The starting design was a 68-residue minibinder of three helices, set against a bacterial deazaflavin-dependent oxidoreductase of the nitroreductase family.

Target sequence: MFKTHAAVYEGSDGRIGAWFGLPTLLLTVVGRKSGKRYSTPLAYFEDGGSYVVVGSDGAARRDPQWWKNLTANPNGSIRVGRKQLDVRARLATGDERARLWELGKGVNPMWSKYQKRTKRELPVVVLTPKS

Starting binder sequence: SEEDERFRQFEIMMRVMHRMIQGEPISESDRREGIRILRIIAADVEQSSDPDDQEFAEEVREIIARLQ

Backbone model:
Amino acid sequence: MFKTHAAVYEGSDGRIGAWFGLPTLLLTVVGRKSGKRYSTPLAYFEDGGSYVVVGSDGAARRDPQWWKNLTANPNGSIRVGRKQLDVRARLATGDERARLWELGKGVNPMWSKYQKRTKRELPVVVLTPKS
Amino acid sequence: SEEDERFRQFEIMMRVMHRMIQGEPISESDRREGIRILRIIAADVEQSSDPDDQEFAEEVREIIARLQ
Repeated sequence: MFKTHAAVYEGSDGRIGAWFGLPTLLLTVVGRKSGKRYSTPLAYFEDGGSYVVVGSDGAARRDPQWWKNLTANPNGSIRVGRKQLDVRARLATGDERARLWELGKGVNPMWSKYQKRTKRELPVVVLTPKS
Repeated sequence: SEEDERFRQFEIMMRVMHRMIQGEPISESDRREGIRILRIIAADVEQSSDPDDQEFAEEVREIIARLQ
């Protein structure tokens, strides 16, 4: 059976991430200027039923576009394995950010290295499934 | 280190996948490294007799074809 290009790519990102031992989700957001949908694969970890991602874009000096878009419209969706979930994004701050940052270091150690190479505080973003 | 290289390769793959999903240009170096990594993944996974792994190996080969 012939699969569409989008279905092939979107289904494969999770298995590719798993091969590296890094859990990966596909985040879809609404473009803040265009209103179009944009999707990006991200390493993640779970916390209390929510999905946590980090806006590193390596050590880039600016926040990634997906976070800028979520700042303008915090409603998005994620694909995690076979689940498709609508989510609402928020920035982790204070003690919550500190705790999530420590957990994240065990998931993707490069986040700490990226943080040392940039002056911007990397956003720790909590994606909570809508009820 | 080997761990650092694994994470660096992961970041390259996620960047390549992002650009493919969006239909955006991929740098020549990312394209070459992405193909190299995907060939390793496909060769590793296709050794499995599991039909799901065989299907994934086919998906990886299609991605490689699109990158060439």

The structures and all outcomes, whether gains, losses or ties, were computational predictions rather than measurements.

The binder's first helix made most of the contacts. Its Phe7, Phe10, Met13 and Met17 covered a largely nonpolar stretch of the target that included Tyr9, Ile16, Phe20 and Leu22, while its His18 and Gln22 hydrogen-bonded to the target strand carrying Ser39 and Thr40. The second helix lay against the target's Trp19 and Phe20, and the third ran along target residues from His5 to Ile16. Each mutant was made from, and compared with, the current lead, initially this starting design.

The p.Gln22Ala mutant ranked lower. At the end of the first helix, binder Gln22 had rested against the target's Tyr38 and hydrogen-bonded to the backbone of its Ser39. The mutant could not be placed reliably, but a methyl side chain cannot form that bond, which may explain the loss.

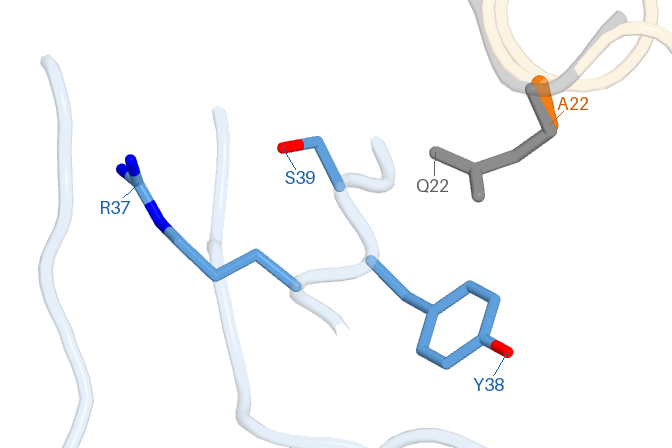
The p.Gln22Ala mutant laid onto the earlier design's pose, with the old side chain in gray, the new one in orange, and target Arg37, Tyr38 and Ser39 in blue. Dashes in these pictures mark polar contacts in a single prediction; the discussion ignores those that don't recur across predictions.

With p.Ile41Glu, predicted affinity decreased sharply. Ile41, in the binder's second helix, had packed against the target's Trp19. No dependable model of the new complex emerged, although a carboxylate is plausibly a poor substitute for hydrocarbon against an indole ring.

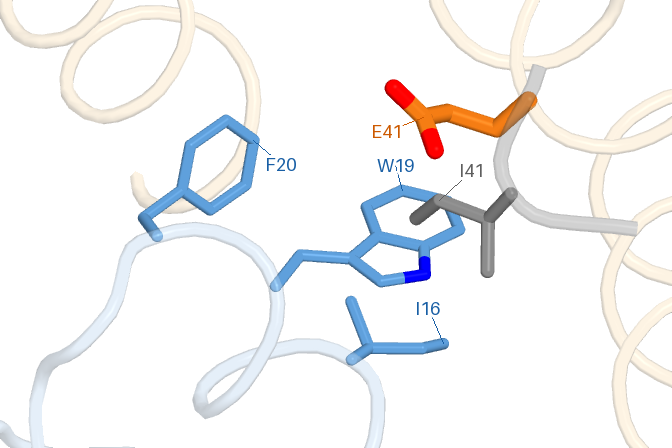
The p.Ile41Glu change beside target Ile16, Trp19 and Phe20.

The p.Met17Val mutant also ranked far lower. From the first helix, Met17 had reached the target's Tyr9 and Ile16. The mutant's position was uncertain, so any explanation is tentative: valine may be too short to fill this space, and its branch near the backbone is less favorable in a helix.

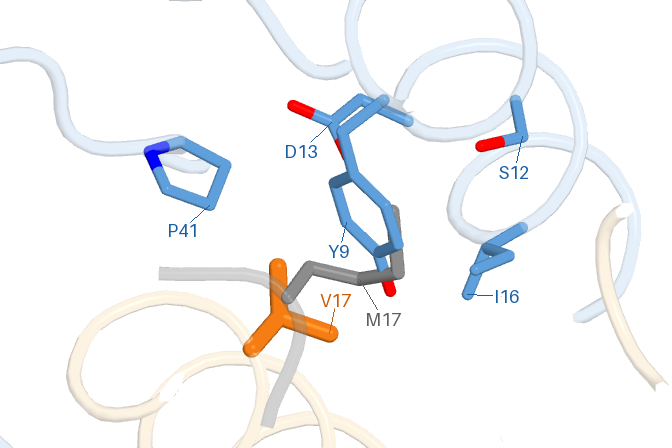
The p.Met17Val change among target Tyr9, Ser12, Asp13, Ile16 and Pro41.

Predicted affinity was essentially unchanged by p.Glu11Tyr. Glu11, in the first helix, had lain against the target's Tyr114, and the new tyrosine touched both that residue and target Gly58. The ring was accommodated without evident benefit, and the change was not kept.

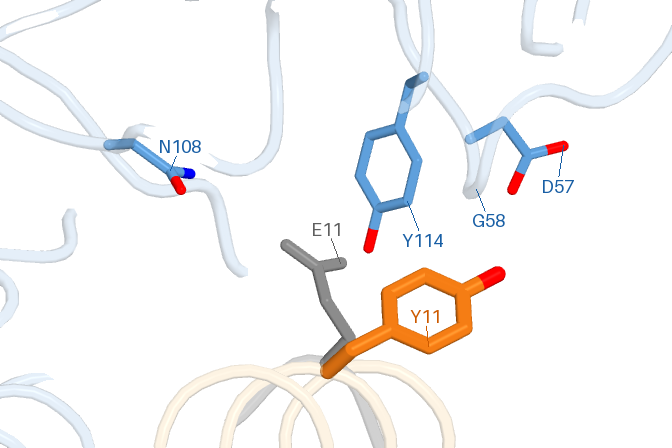
The p.Glu11Tyr change near target Asp57, Gly58, Asn108 and Tyr114.

For p.Glu55Asp, the ranking stayed about level. Neither side chain at this third-helix position made a persistent contact with the target. Shortening it while keeping its charge presumably mattered little, and the starting design remained the current lead.

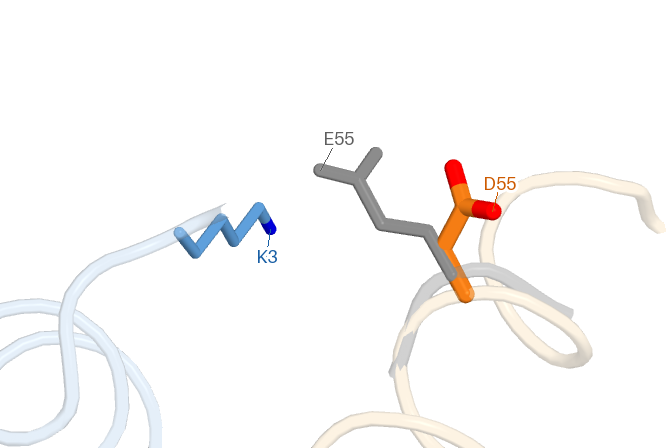
The p.Glu55Asp change, shown with target Lys3.

The change p.Phe7Arg decreased predicted affinity. Early in the first helix, Phe7 had covered the target's Leu22, Asn108, Pro109 and Met110, whereas arginine retained only Leu22. Binder Arg6 moved its hydrogen bond from the backbone of target Phe20 to that of Trp19, and binder His18 lost its bond to target Ser39. A flexible, charged chain seemed unable to cover this mostly nonpolar patch as the ring had.

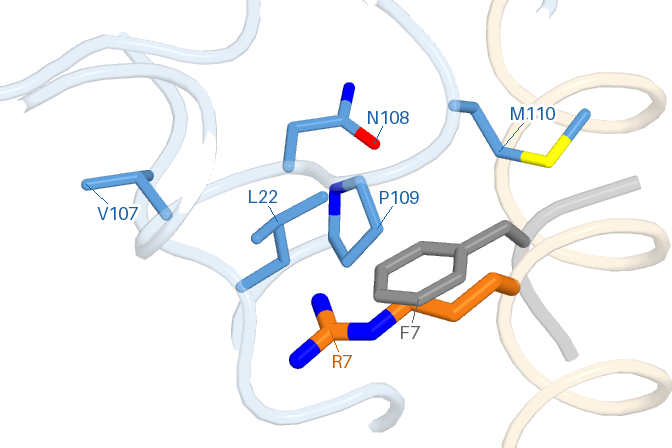
The p.Phe7Arg change against target Leu22, Val107, Asn108, Pro109 and Met110.

The p.Gln22Asn mutant ranked far higher and became the current lead. Like glutamine, asparagine packed against the target's Tyr38 and hydrogen-bonded to the Ser39 backbone. Elsewhere, binder Glu59 lost its hydrogen bond to target Ser12. These contacts did not account for so large a gain. Possibly the shorter side chain held the amide in place with less flexibility to lose, whereas alanine had removed the amide altogether.

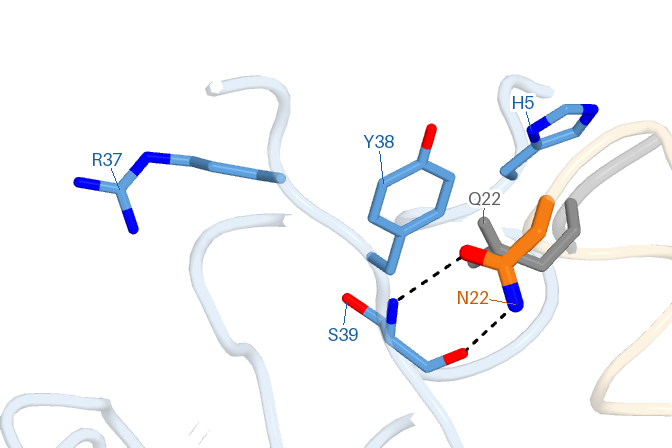
The p.Gln22Asn change beside target His5, Arg37, Tyr38 and Ser39.

Introducing p.Phe10Ile lowered the ranking. In the current lead, this first-helix phenylalanine spanned the target's Gly17, Phe20, Leu22, Thr24 and Ala43; isoleucine reached only Phe20 and Leu22. Binder Met14 picked up target Thr24 and Leu42, but binder Phe7 lost target Leu22. Hydrophobicity alone was apparently insufficient in a pocket suited to the ring's size and shape.

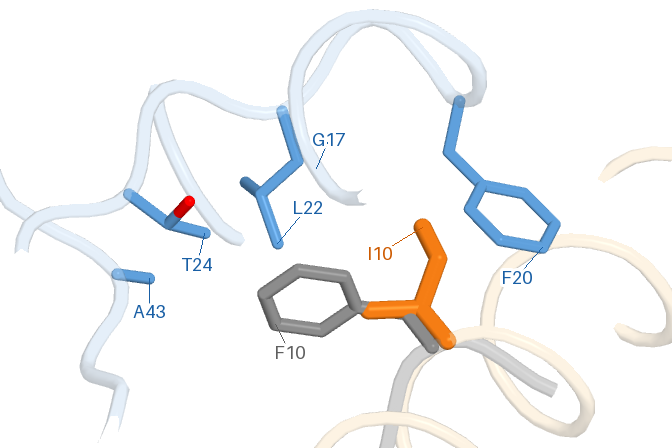
The p.Phe10Ile change among target Gly17, Phe20, Leu22, Thr24 and Ala43.

Predicted affinity increased with p.Met17Leu, which was carried forward alongside Asn22. In the preceding lead, Met17 had packed only on the target's Ile16, while leucine engaged Tyr9 as well. Binder Met13, Ile21 and Glu62 also gained contacts, with target Ile16, Ala6 and Val8 respectively. Leucine reaches farther than valine and is less flexible than methionine, which may have let it seat the helix more snugly than either.

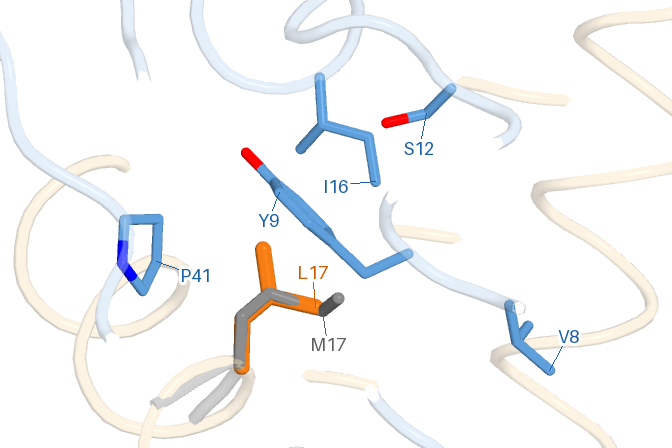
The p.Met17Leu change among target Val8, Tyr9, Ser12, Ile16 and Pro41.

The p.Met13Asp mutant ranked much lower than this lead. One helical turn from Leu17, binder Met13 had lain across the target's Ile16 and Phe20. The mutant gave no trustworthy arrangement to inspect, but a short, charged side chain would be expected to forfeit that packing and to be costly to bury.

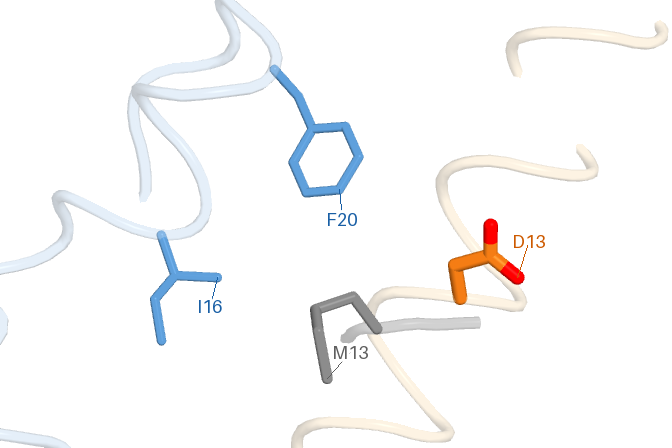
The p.Met13Asp mutant laid onto the earlier design's pose, with target Ile16 and Phe20.

With p.Glu11Trp, predicted affinity decreased. In the current lead, Glu11 both packed against the target's Tyr114 and hydrogen-bonded to it. Tryptophan instead lay against target Asp57 and Gly58. Since tyrosine had kept the Tyr114 contact and been tolerated in the starting design, losing that contact seemed a likelier cause than losing the charge.

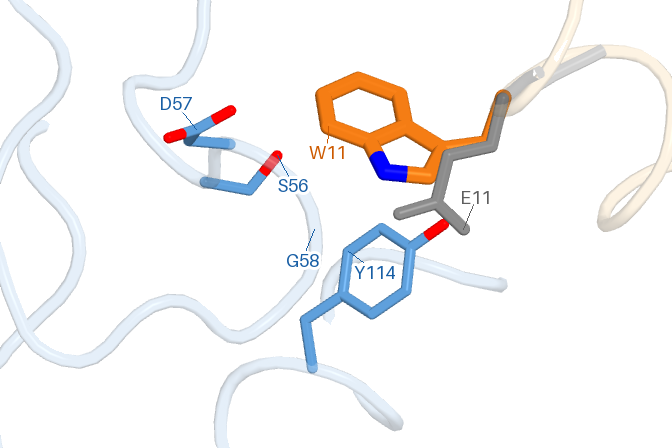
The p.Glu11Trp change near target Ser56, Asp57, Gly58 and Tyr114.

The p.Val60Gln mutant ranked lower. Val60, in the third helix, had only grazed the target's Ile16, and glutamine packed against it more fully. Binder His18 regained its bond to target Ser39, and binder Met20 and Glu59 found new contacts. However, binder Met13, Leu17 and Met20 lost target Ile16, Tyr9 and His5 respectively. The longer, polar side chain may have disturbed better-fitting neighbors.

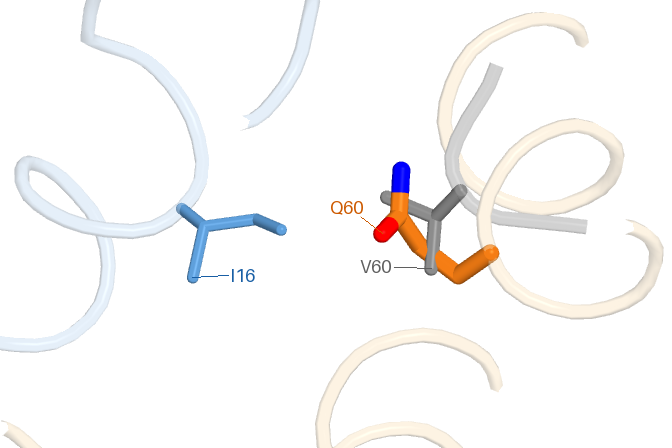
The p.Val60Gln change next to target Ile16.

When p.Ile41Glu was made again, now with Leu17 and Asn22 present, predicted affinity again fell steeply. Glutamate still touched the target's Trp19, and binder Leu38 joined it there. Binder Met20 and Ile21 gained target Val8, while binder Phe10, Leu17 and Met20 lost target Thr24, Tyr9 and His5 respectively. Contact with the indole was thus not enough, and the charge probably unsettled the surrounding packing.

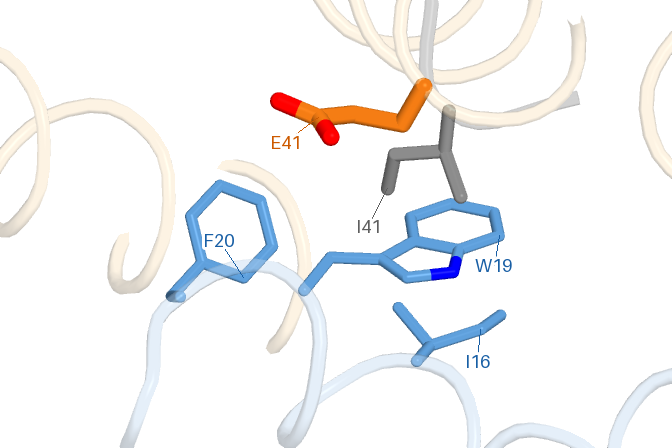
The p.Ile41Glu change in the Leu17/Asn22 background, with target Ile16, Trp19 and Phe20.

The p.Arg6Ile change lowered the ranking. Near the start of the first helix, Arg6 had packed against the target's Phe20, which isoleucine scarcely reached. Arginine's long aliphatic stem probably supplied a contact that the shorter residue could not, despite being more hydrophobic.

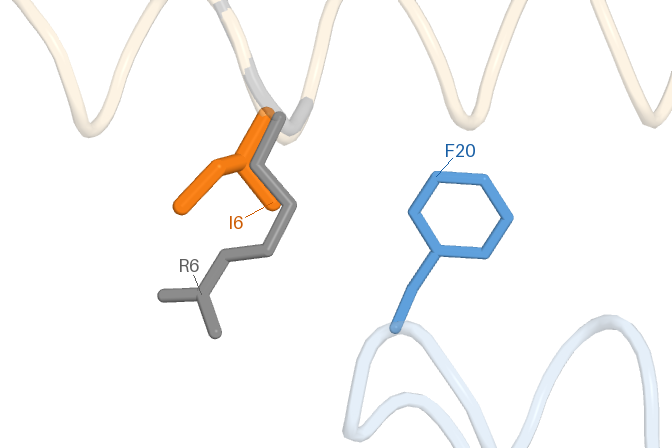
The p.Arg6Ile change beside target Phe20.

Predicted affinity decreased with p.Ile41Val. Valine remained against the target's Trp19, but binder Met20, Ile21 and Glu62 lost their contacts with target His5, Ala6 and Val8 respectively. Removing a single carbon may have shifted how the helices sat. Taken with the larger penalty for glutamate, this suggested that the position needed both nonpolar character and sufficient bulk.

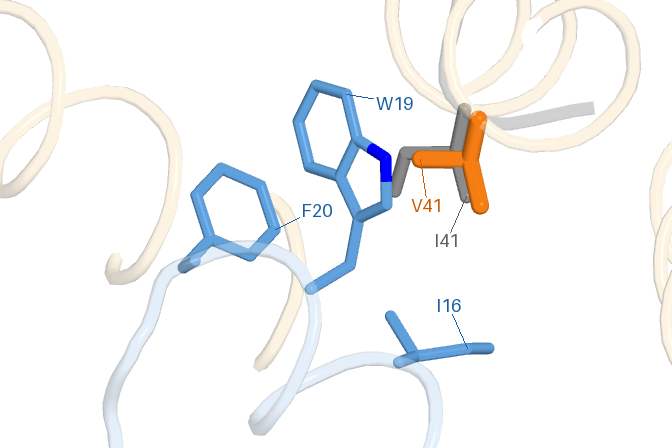
The p.Ile41Val change beside target Ile16, Trp19 and Phe20.

The p.Glu59Leu mutant ranked higher and was adopted as the current lead. In the third helix, Glu59 had been touching only the target's Gly11, its bond to Ser12 having disappeared earlier. Leucine spread across target Val8, Gly11 and Ser12, and binder Arg66 also gained Val8. A nonpolar side chain probably suited this helical face better than a carboxylate without a partner.

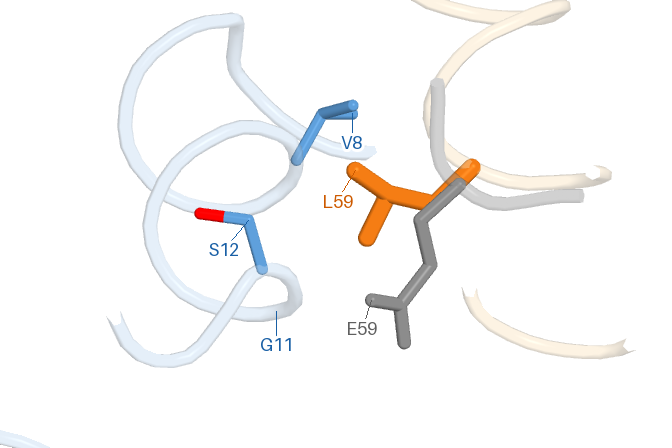
The p.Glu59Leu change against target Val8, Gly11 and Ser12.

The best design overall was therefore p.Met17Leu/p.Gln22Asn/p.Glu59Leu. It ranked far higher than the starting design, and its interface was modelled with confidence.

Final binder sequence: SEEDERFRQFEIMMRVLHRMINGEPISESDRREGIRILRIIAADVEQSSDPDDQEFAELVREIIARLQ

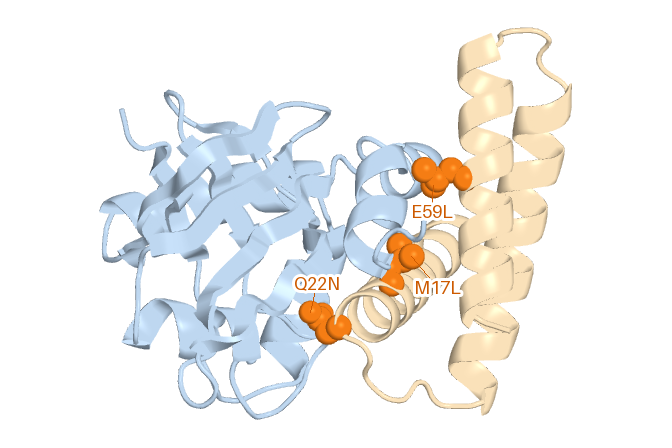
The whole final complex, with the target in pale blue, the binder in pale orange, and binder Leu17, Asn22 and Leu59 as orange spheres.

For this target, the predictions favored a closely fitted nonpolar face on the binder's first helix: an aromatic ring at position 7 over target Leu22, Pro109 and Met110, another at 10 between target Phe20 and Ala43, methionine at 13 across target Ile16 and Phe20, and leucine at 17 against target Tyr9 and Ile16. On the other helices, they favored isoleucine at 41 against target Trp19 and leucine at 59 over target Val8, Gly11 and Ser12.

Around this core, the preferred residues were a short amide at 22 to bond with the target's Ser39 backbone, a long side chain at 6 to reach its Phe20, and glutamate or tyrosine at 11 to meet its Tyr114. Salt bridges from binder Asp4 and Asp53 to target Lys113 and Arg15 persisted but were never tested, nor were the contacts of binder His18 and Phe56.

The predictions argued against charge at binder positions 7, 13 and 41, isoleucine at 6 and 10, valine at 17 and 41, alanine at 22, tryptophan at 11 and glutamine at 60. An added contact was no guarantee of higher predicted affinity, particularly when neighboring residues lost their own.